# Fitting a nanobody to a heavy-metal-associated domain

A glutamate on a surface loop stands out in this binding site, beside helices that present mostly small or nonpolar side chains. The target is a heavy-metal-associated domain-containing protein from a Gemmatimonadaceae bacterium, and the binder is a nanobody of 116 residues. Every structure and outcome here is computed, and none rests on a binding measurement.

Target sequence: MPRFVTVARIAGMRSVHCTRAVYTALASLEGVATVDVVIGQATIEHDGRATEPAIRGGVELAGYELLETSEERQRTLPLL

Starting nanobody: QVQLVESGGGLVRTGGSLRLSCAASGSVSSKSLFKWYRQAPGLQREWIATIFTKKYPDYASSVEGRFTGSRENEETVYLYLNNLEPEDTAVYYCEVIDVLEGAGYWGQGTQVTVSS

The predicted pose of the binder on its target:
């Protein structure tokens, strides 16, 4: 199964309390395996269904603004 | 604490349309998202749509173009089912996720039956 990593930069997060709502919103998107949120940034591991529009929907629902996304390719072991 | 009630299901012929409703009772924050699922007899529950407050919904490929979700307010969402086929026969469920509380709630489901 393909695995993608998307890094989202988020405006408006001012404290650790902000990270909880962002985490819950992004973890609730379809196809998401893991979410790691720090102030200003979320890192999302997913199967390709967490597209930028879906991520934006979650971030804006949480009350913040998505500035940009970039796809980070996870290092893959060559075999086994 | 939060109860969801789905409604609007019923029996319809192939090619017909229905509007499903999902209404939350109790305290649901303004920062909630809704998801629609369906479960046909003997199959696993299938995600079909996610409804945010400010964006068009996200859809599973199996229903995109035929189903349309909308959000009326913080507590109520709709799912418009168009061009229904017998394969759409299922119990349709709604889930609400309150991102501020970190809590999720499910409804009891509403039956949709599509006859040929």
């Amino acid at each position: 199964m393909p695995r993608f990593v998307t890094v989202a930069r988020i405006a408006g997060m001012r404290s650790v309390h902000c990270t909880r709502a962002v985490y819950t919103a992004l973890a609730s998107l379809e196809g998401v395996a893991t979410v790691d949120v720090v102030i200003g940034q979320a890192t999302i591991e997913h199967d390709g269904r967490a597209t930028e529009p879906a991520i934006r929907g979650g971030v804006e629902l949480a009350g913040y603004e998505l500035l940009e996304t970039s796809e980070e390719r996870q290092r893959t072991l060559p075999l086994l | 604490q939060v109860q969801l009630v789905e409604s609007g299901g019923g029996l319809v012929r192939t090619g017909g349309s229905l509007r499903l409703s999902c209404a939350a009772s109790g305290s649901v924050s303004s920062k909630s998202l809704f998801k629609w699922y369906r479960q046909a007899p003997g199959l696993q529950r299938e995600w079909i749509a996610t409804i945010f407050t400010k964006k068009y919904p996200d859809y599973a490929s199996s229903v995109e173009g035929r189903f349309t979700g909308s959000r009326e307010n913080e507590e109520t969402v709709y799912l418009y089912l168009n061009n229904l086929e017998p394969e759409d026969t299922a119990v349709y469920y709604c889930e609400v996720i309150d991102v501020l509380e970190g809590a999720g709630y499910w409804g009891q489901g509403t039956q949709v039956t599509v006859s040929s």

Residues are numbered sequentially along each chain, without an antibody numbering scheme.

In the starting model, the target's loop glutamate, Glu30, forms a salt bridge with the binder's Lys35 and rests against its framework residue Trp47. Lys35 also hydrogen-bonds to the backbone of target Ser28. Elsewhere in CDR1, Lys31 lies against target Ala62, and Leu33 against Ser28 and Leu61. Phe52 of CDR2 covers target Leu29, Gly57 and Gly58, while Val99 of CDR3 meets target Thr24 and Ala25.

Each round edits the best design so far, called the incumbent, and is judged against it.

## CDR2 and the helix around target Gly57

What happens when D58N removes a negative charge from the binder's CDR2? The edit is predicted to be advantageous, and the variant becomes the incumbent. Asp58 only grazes target Arg49 and Ala54, and Asn58 keeps these light contacts while also brushing Thr51. Elsewhere, binder Tyr37 gains a hydrogen bond to target Glu30, and binder Leu33 loses its contact with Ser28. Although an acid near an arginine looks attractive, this pair forms no steady salt bridge. The benefit may instead come from a small adjustment in how the binder sits.

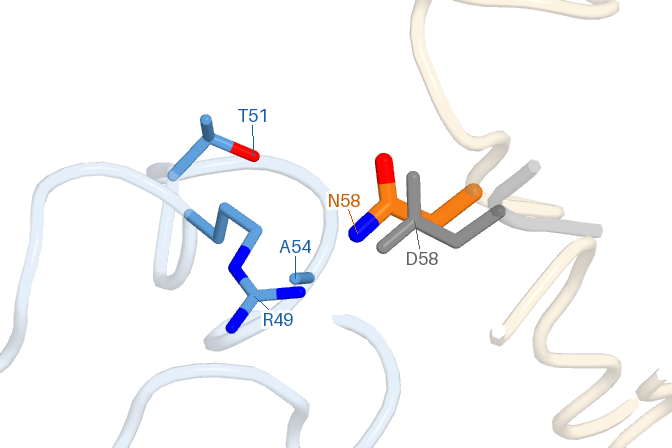
D58N near target Arg49, Thr51 and Ala54, with the old side chain in gray, the new one in orange and target residues in blue. Each close-up shows one of several predicted models, with close polar atoms joined by dashes; only those that persist from model to model count as bonds in the text.

How does Y56S, which trades a binder ring for a small hydroxyl side chain, compare? It is predicted to be tolerated, with no real gain, so Tyr56 stays. In the incumbent, the tyrosine lies across target Arg56, Gly57 and Glu60. Serine makes no lasting contact, but binder Asn58 settles against target Ala54, which may offset the loss. A residue can touch several target positions and still be replaceable.

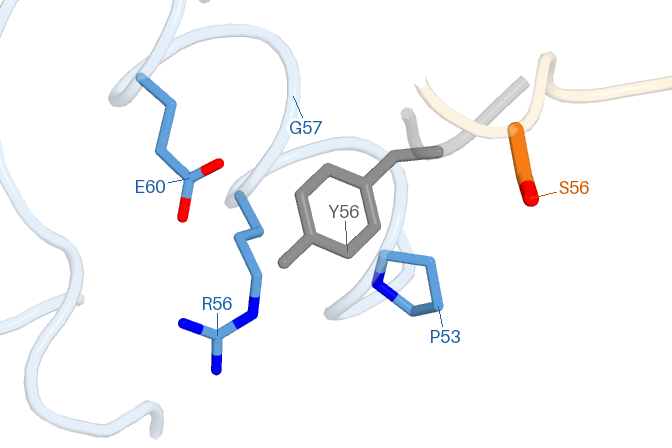
Y56S beside target Pro53, Arg56, Gly57 and Glu60.

What about proline at the same position, Y56P? This is predicted to be severely damaging and is dropped. The ring's contacts with target Arg56, Gly57 and Glu60 give way to a complex that cannot be modelled with confidence. Since serine also gives up those contacts, their loss is an unlikely explanation. More probably, proline's restricted backbone and missing amide hydrogen disturb the shape of CDR2.

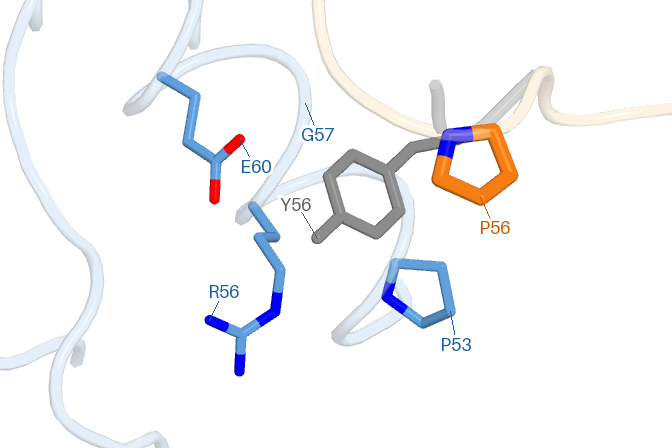
Y56P overlaid on the incumbent's pose, with target Pro53, Arg56, Gly57 and Glu60.

## CDR1 between target Ser28 and Ala62

What does L33R do in the binder's CDR1? The variant is far inferior by the score, and Leu33 is kept. Leucine rests against target Leu61, whereas the arginine variant has no reliable binding pose. Arginine is long and charged, and it is probably costly to bury among the small and nonpolar residues here.

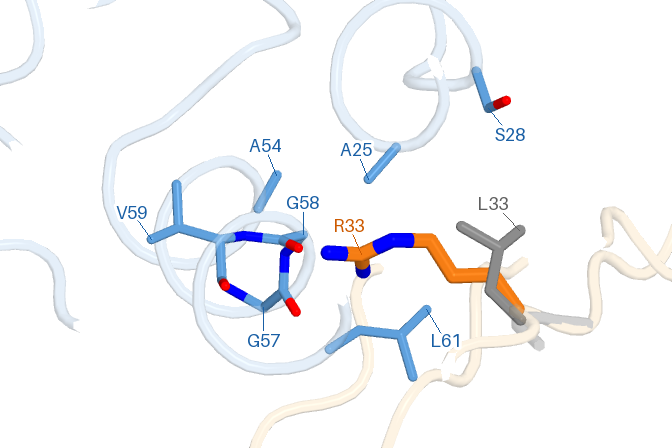
L33R overlaid on the incumbent's pose, among target residues including Ala25, Ser28, Gly58 and Leu61.

How does the binder fare with two lysines replaced together, K31W and K35A? The pair is predicted to be very harmful, and neither edit is carried forward. Before the change, Lys31 touches target Ala62, and Lys35 holds both the Ser28 backbone and the Glu30 carboxylate. Afterwards, the binder's placement is uncertain. Alanine can make neither of those polar bonds, and tryptophan may crowd the helix end, but this round cannot separate the two effects.

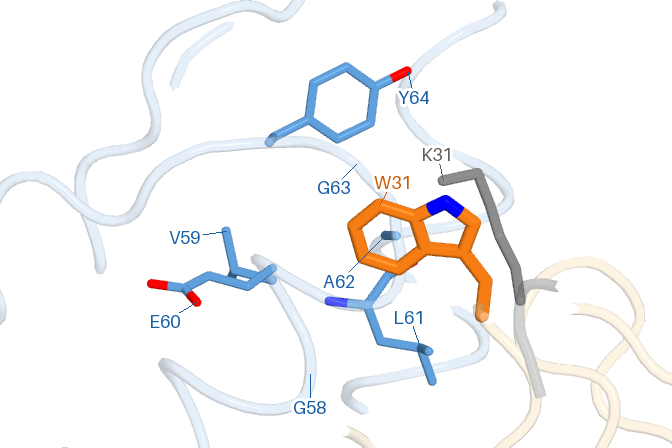
K31W overlaid on the incumbent's pose, near target Glu60, Leu61, Ala62 and Gly63.

Does it matter if S32A takes a hydroxyl off the binder? The edit is predicted to be harmless but brings no clear benefit, and the incumbent stands. Serine and alanine both just skim target Leu61, which suggests that the hydroxyl contributes little to this interface.

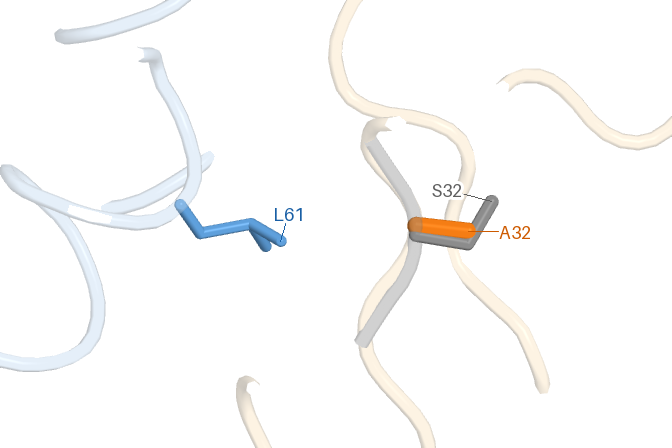
S32A next to target Leu61.

## CDR3 and target Thr24

What follows when V99F enlarges a nonpolar side chain in the binder's CDR3? Heavy damage is predicted, so valine remains. Val99 fits against target Thr24 and Ala25, while the phenylalanine variant finds no dependable pose. A likely reading is that the helix comes too close here to leave room for a ring.

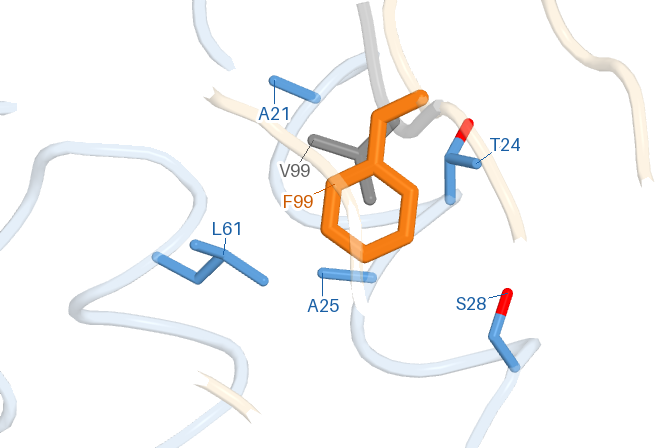
V99F facing target Ala21, Thr24, Ala25, Ser28 and Leu61.

What is the effect of replacing two CDR3 glycines with G102A and G104S? Together they are predicted to be helpful, and both join Asn58 in the new incumbent. Binder position 102 lightly touches target Thr24 before and after, and position 104 makes no steady contact in either form, so the contacts do not explain the gain. Replacing glycine limits backbone freedom and might steady the loop, but neither edit can be credited alone.

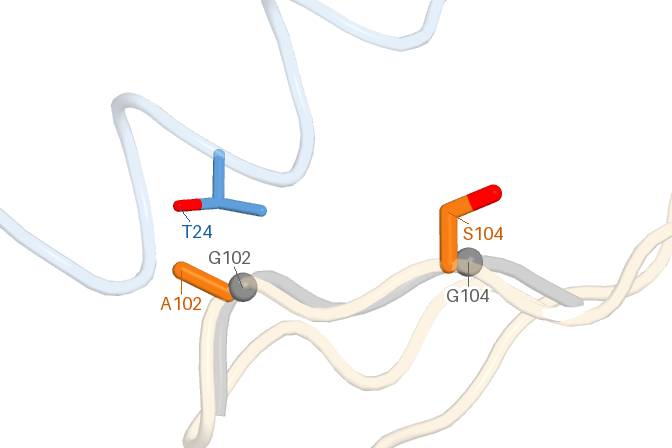
G102A and G104S, with target Thr24.

How does a round that combines Y56Q in CDR2 with V99W in CDR3 turn out? By the score it is greatly inferior, and both edits are discarded. The binder adopts a different pose, in which Gln56 has none of tyrosine's contacts with target Arg56, Gly57 and Glu60. Trp99 keeps target Thr24, leaves Ala25 and reaches Ser28 and Leu61. Displacement by the large ring would fit the phenylalanine result, although the glutamine may share the blame.

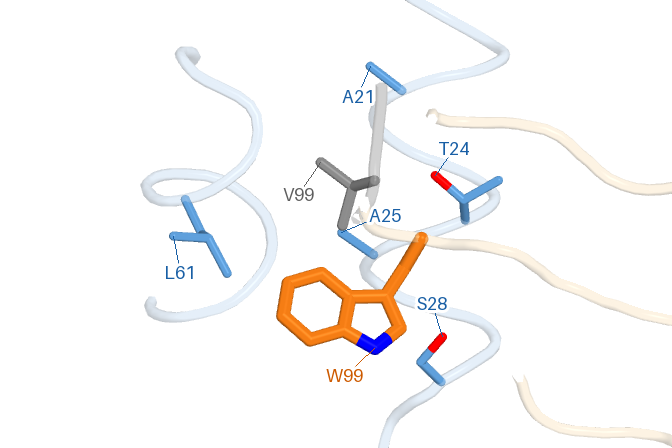
V99W with target Ala21, Thr24, Ala25, Ser28 and Leu61.

## The CDR1 stretch facing target Leu61 and Glu30

What does an aromatic ring do at binder position 33, in L33F? It is predicted to be tolerated, about level with leucine, and is not adopted. Phe33 retains the contact with target Leu61 and extends to Ala25 and Ser28. There seems to be room for a larger nonpolar group, yet the wider contact yields no net advantage.

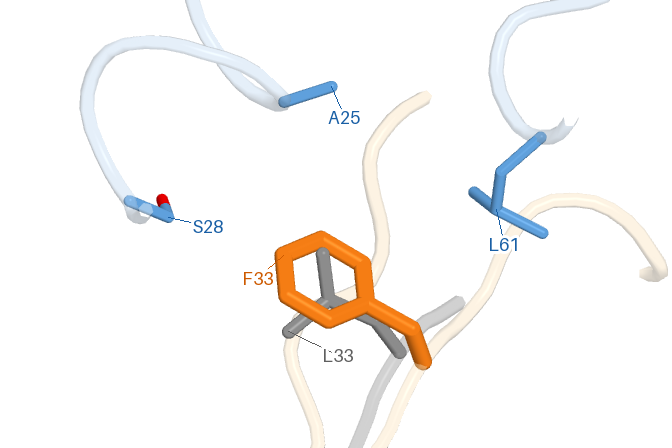
L33F against target Ala25, Ser28 and Leu61.

And the smaller threonine, L33T? This edit is predicted to be highly damaging, so the incumbent keeps Leu33 against target Leu61. The variant cannot be placed confidently on the target. Threonine is short, polar and branched close to the backbone, and it probably fails to supply the nonpolar surface that leucine and phenylalanine both offer.

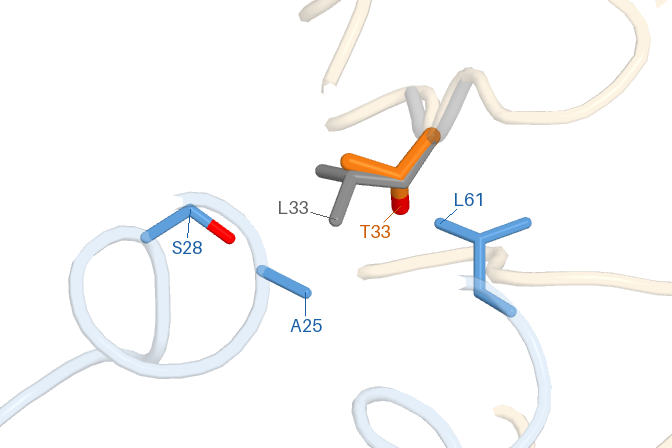
L33T near target Ala25, Ser28 and Leu61.

One residue along the binder, what comes of adding a hydroxyl with F34Y? The prediction is that it is harmless, with essentially no change, and Phe34 stays. Neither ring makes steady contact with the target. This position usually faces a nanobody's core, so its neighbours can sit in the interface while it does not.

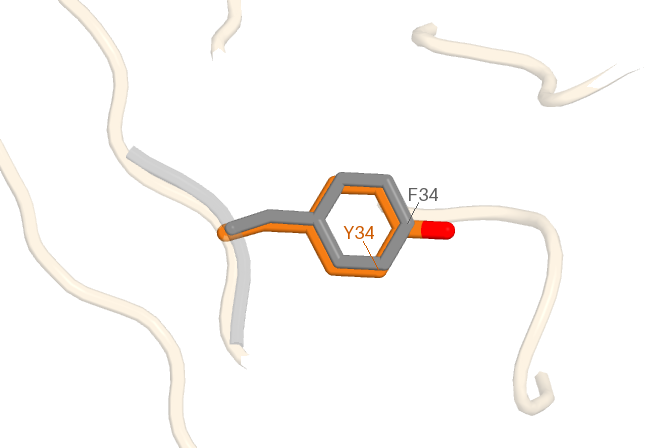
F34Y, with no target residue close enough to be drawn.

How does histidine compare with lysine in K35H? It is predicted to be very harmful and is not kept. Binder Lys35 pairs with target Glu30 and donates a hydrogen bond to the Ser28 backbone, but with His35 no trustworthy pose emerges. Histidine is shorter and mostly uncharged at neutral pH, so it probably cannot do both jobs. This single edit also suggests that losing Lys35 could have been enough to account for the K31W and K35A result.

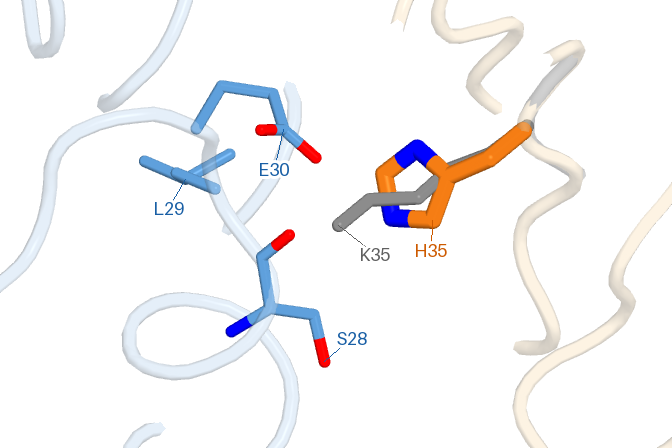
K35H overlaid on the incumbent's pose, beside target Ser28, Leu29 and Glu30.

## The three loops around the helical face

What does P57R do in the binder's CDR2? The variant is superior by the score and takes over as the incumbent, carrying the earlier accepted edits. Neither proline nor arginine makes a lasting target contact, so direct interactions offer no explanation. The change might relax the loop's backbone or act through overall charge, but both ideas are conjecture.

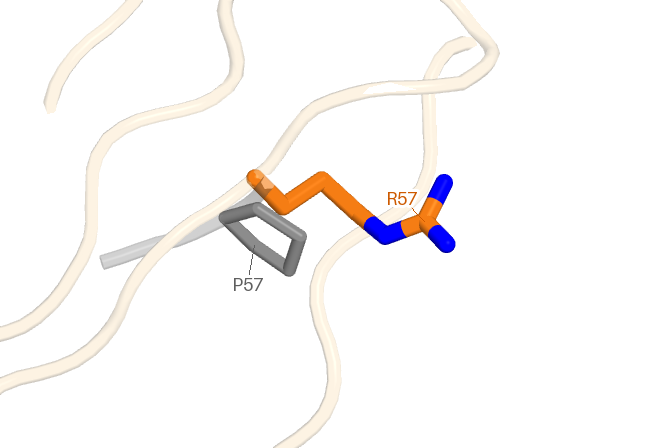
P57R, with no target residue near enough to appear.

What if V99N puts a polar side chain of similar size in CDR3? The edit is predicted to be severely damaging, and Val99 is retained. Valine's fit against target Thr24 and Ala25 is replaced by an uncertain binding pose. An amide may find too few hydrogen-bond partners there to repay the water it sheds. Taken with the larger rings, this suggests that both size and nonpolar character matter.

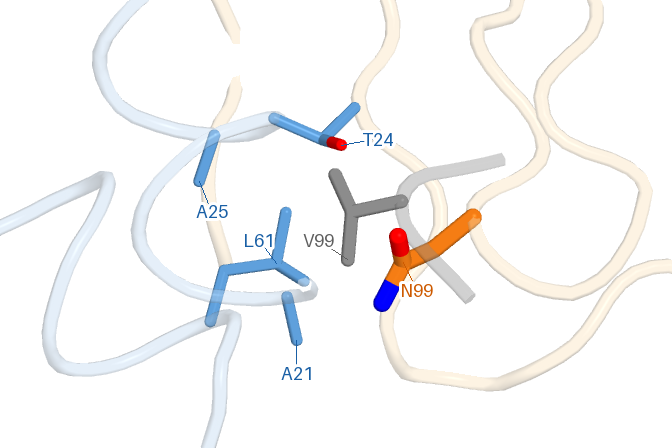
V99N overlaid on the incumbent's pose, with target Ala21, Thr24, Ala25 and Leu61.

Does the switch to leucine's isomer, L33I, make a difference? The variant is plainly inferior by the score, though less so than the threonine and arginine variants, and leucine stays. Binder Ile33 still meets target Leu61 and adds Ala25, so lost contact is not the cause. Like threonine, isoleucine branches at the first side-chain carbon, which may fit less well than the more distant branching of leucine and phenylalanine.

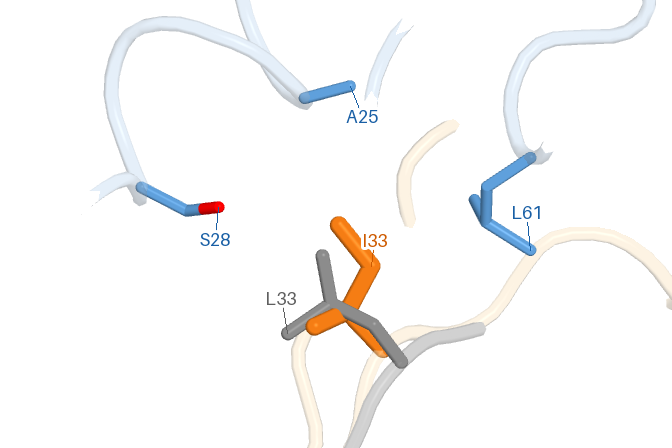
L33I against target Ala25, Ser28 and Leu61.

What happens when Y56E sets an acid on the binder's CDR2? Great harm is predicted, and the incumbent is unchanged. Where Tyr56 spans target Arg56, Gly57 and Glu60, glutamate touches Pro53 and Gly57, and binder Ile97 newly meets target Ser28. No salt bridge with target Arg56 forms. Repulsion from target Glu60 is a plausible cause, and would explain why neutral serine is tolerated despite making less contact.

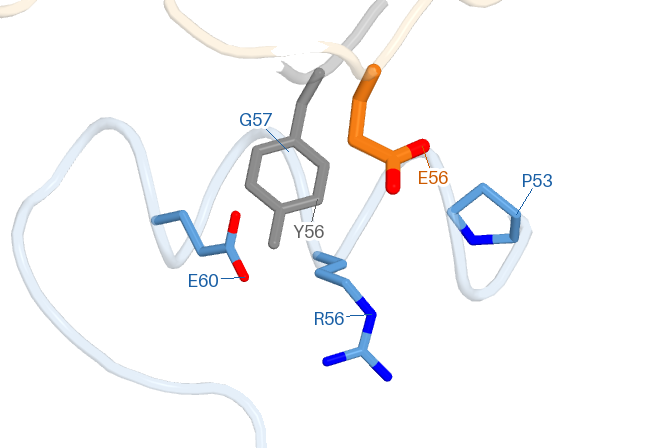
Y56E beside target Pro53, Arg56, Gly57 and Glu60.

## The whole interface

The best design carries P57R, D58N, G102A and G104S. It is far superior to the start by the score, and its interface is predicted with confidence.

Final nanobody: QVQLVESGGGLVRTGGSLRLSCAASGSVSSKSLFKWYRQAPGLQREWIATIFTKKYRNYASSVEGRFTGSRENEETVYLYLNNLEPEDTAVYYCEVIDVLEAASYWGQGTQVTVSS

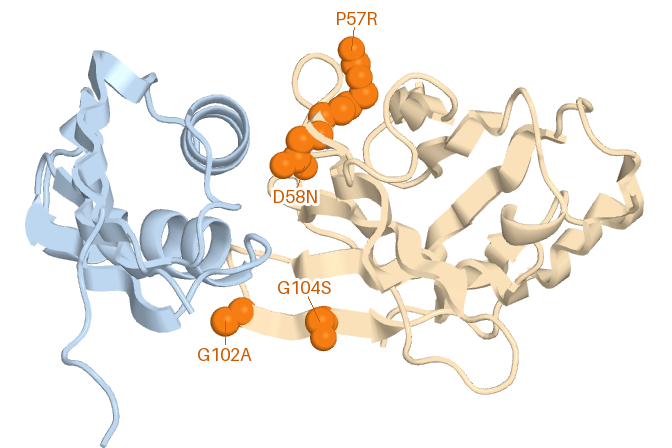
The final complex, with the target in pale blue, the binder in pale orange and the side chains that differ from the start as orange spheres.

The predictions favor a binder that meets target Glu30 and the Ser28 backbone with a long, positive side chain, Lys35, while Trp47 lies alongside the glutamate. For target Leu61 they favor a sizeable nonpolar residue at position 33, either leucine or phenylalanine. For Thr24 and Ala25 they favor a compact nonpolar one, Val99.

The rest of the modelled interface comes from Phe52 over target Leu29, Ala54, Gly57 and Gly58, Thr53 against Leu61, Lys31 against Ala62, and Tyr56 across Arg56, Gly57 and Glu60. Of these, only position 56 is varied alone, and serine serves about as well there.

The choices to avoid, according to the predictions, are histidine at 35; arginine, threonine or isoleucine at 33; a large ring or a polar amide at 99; and proline or glutamate at 56. The predicted gains all come from edits that touch the target lightly or not at all: Arg57, Asn58, and Ala102 with Ser104. For this target, the predictions favor preserving the central contacts and refining the loops around them.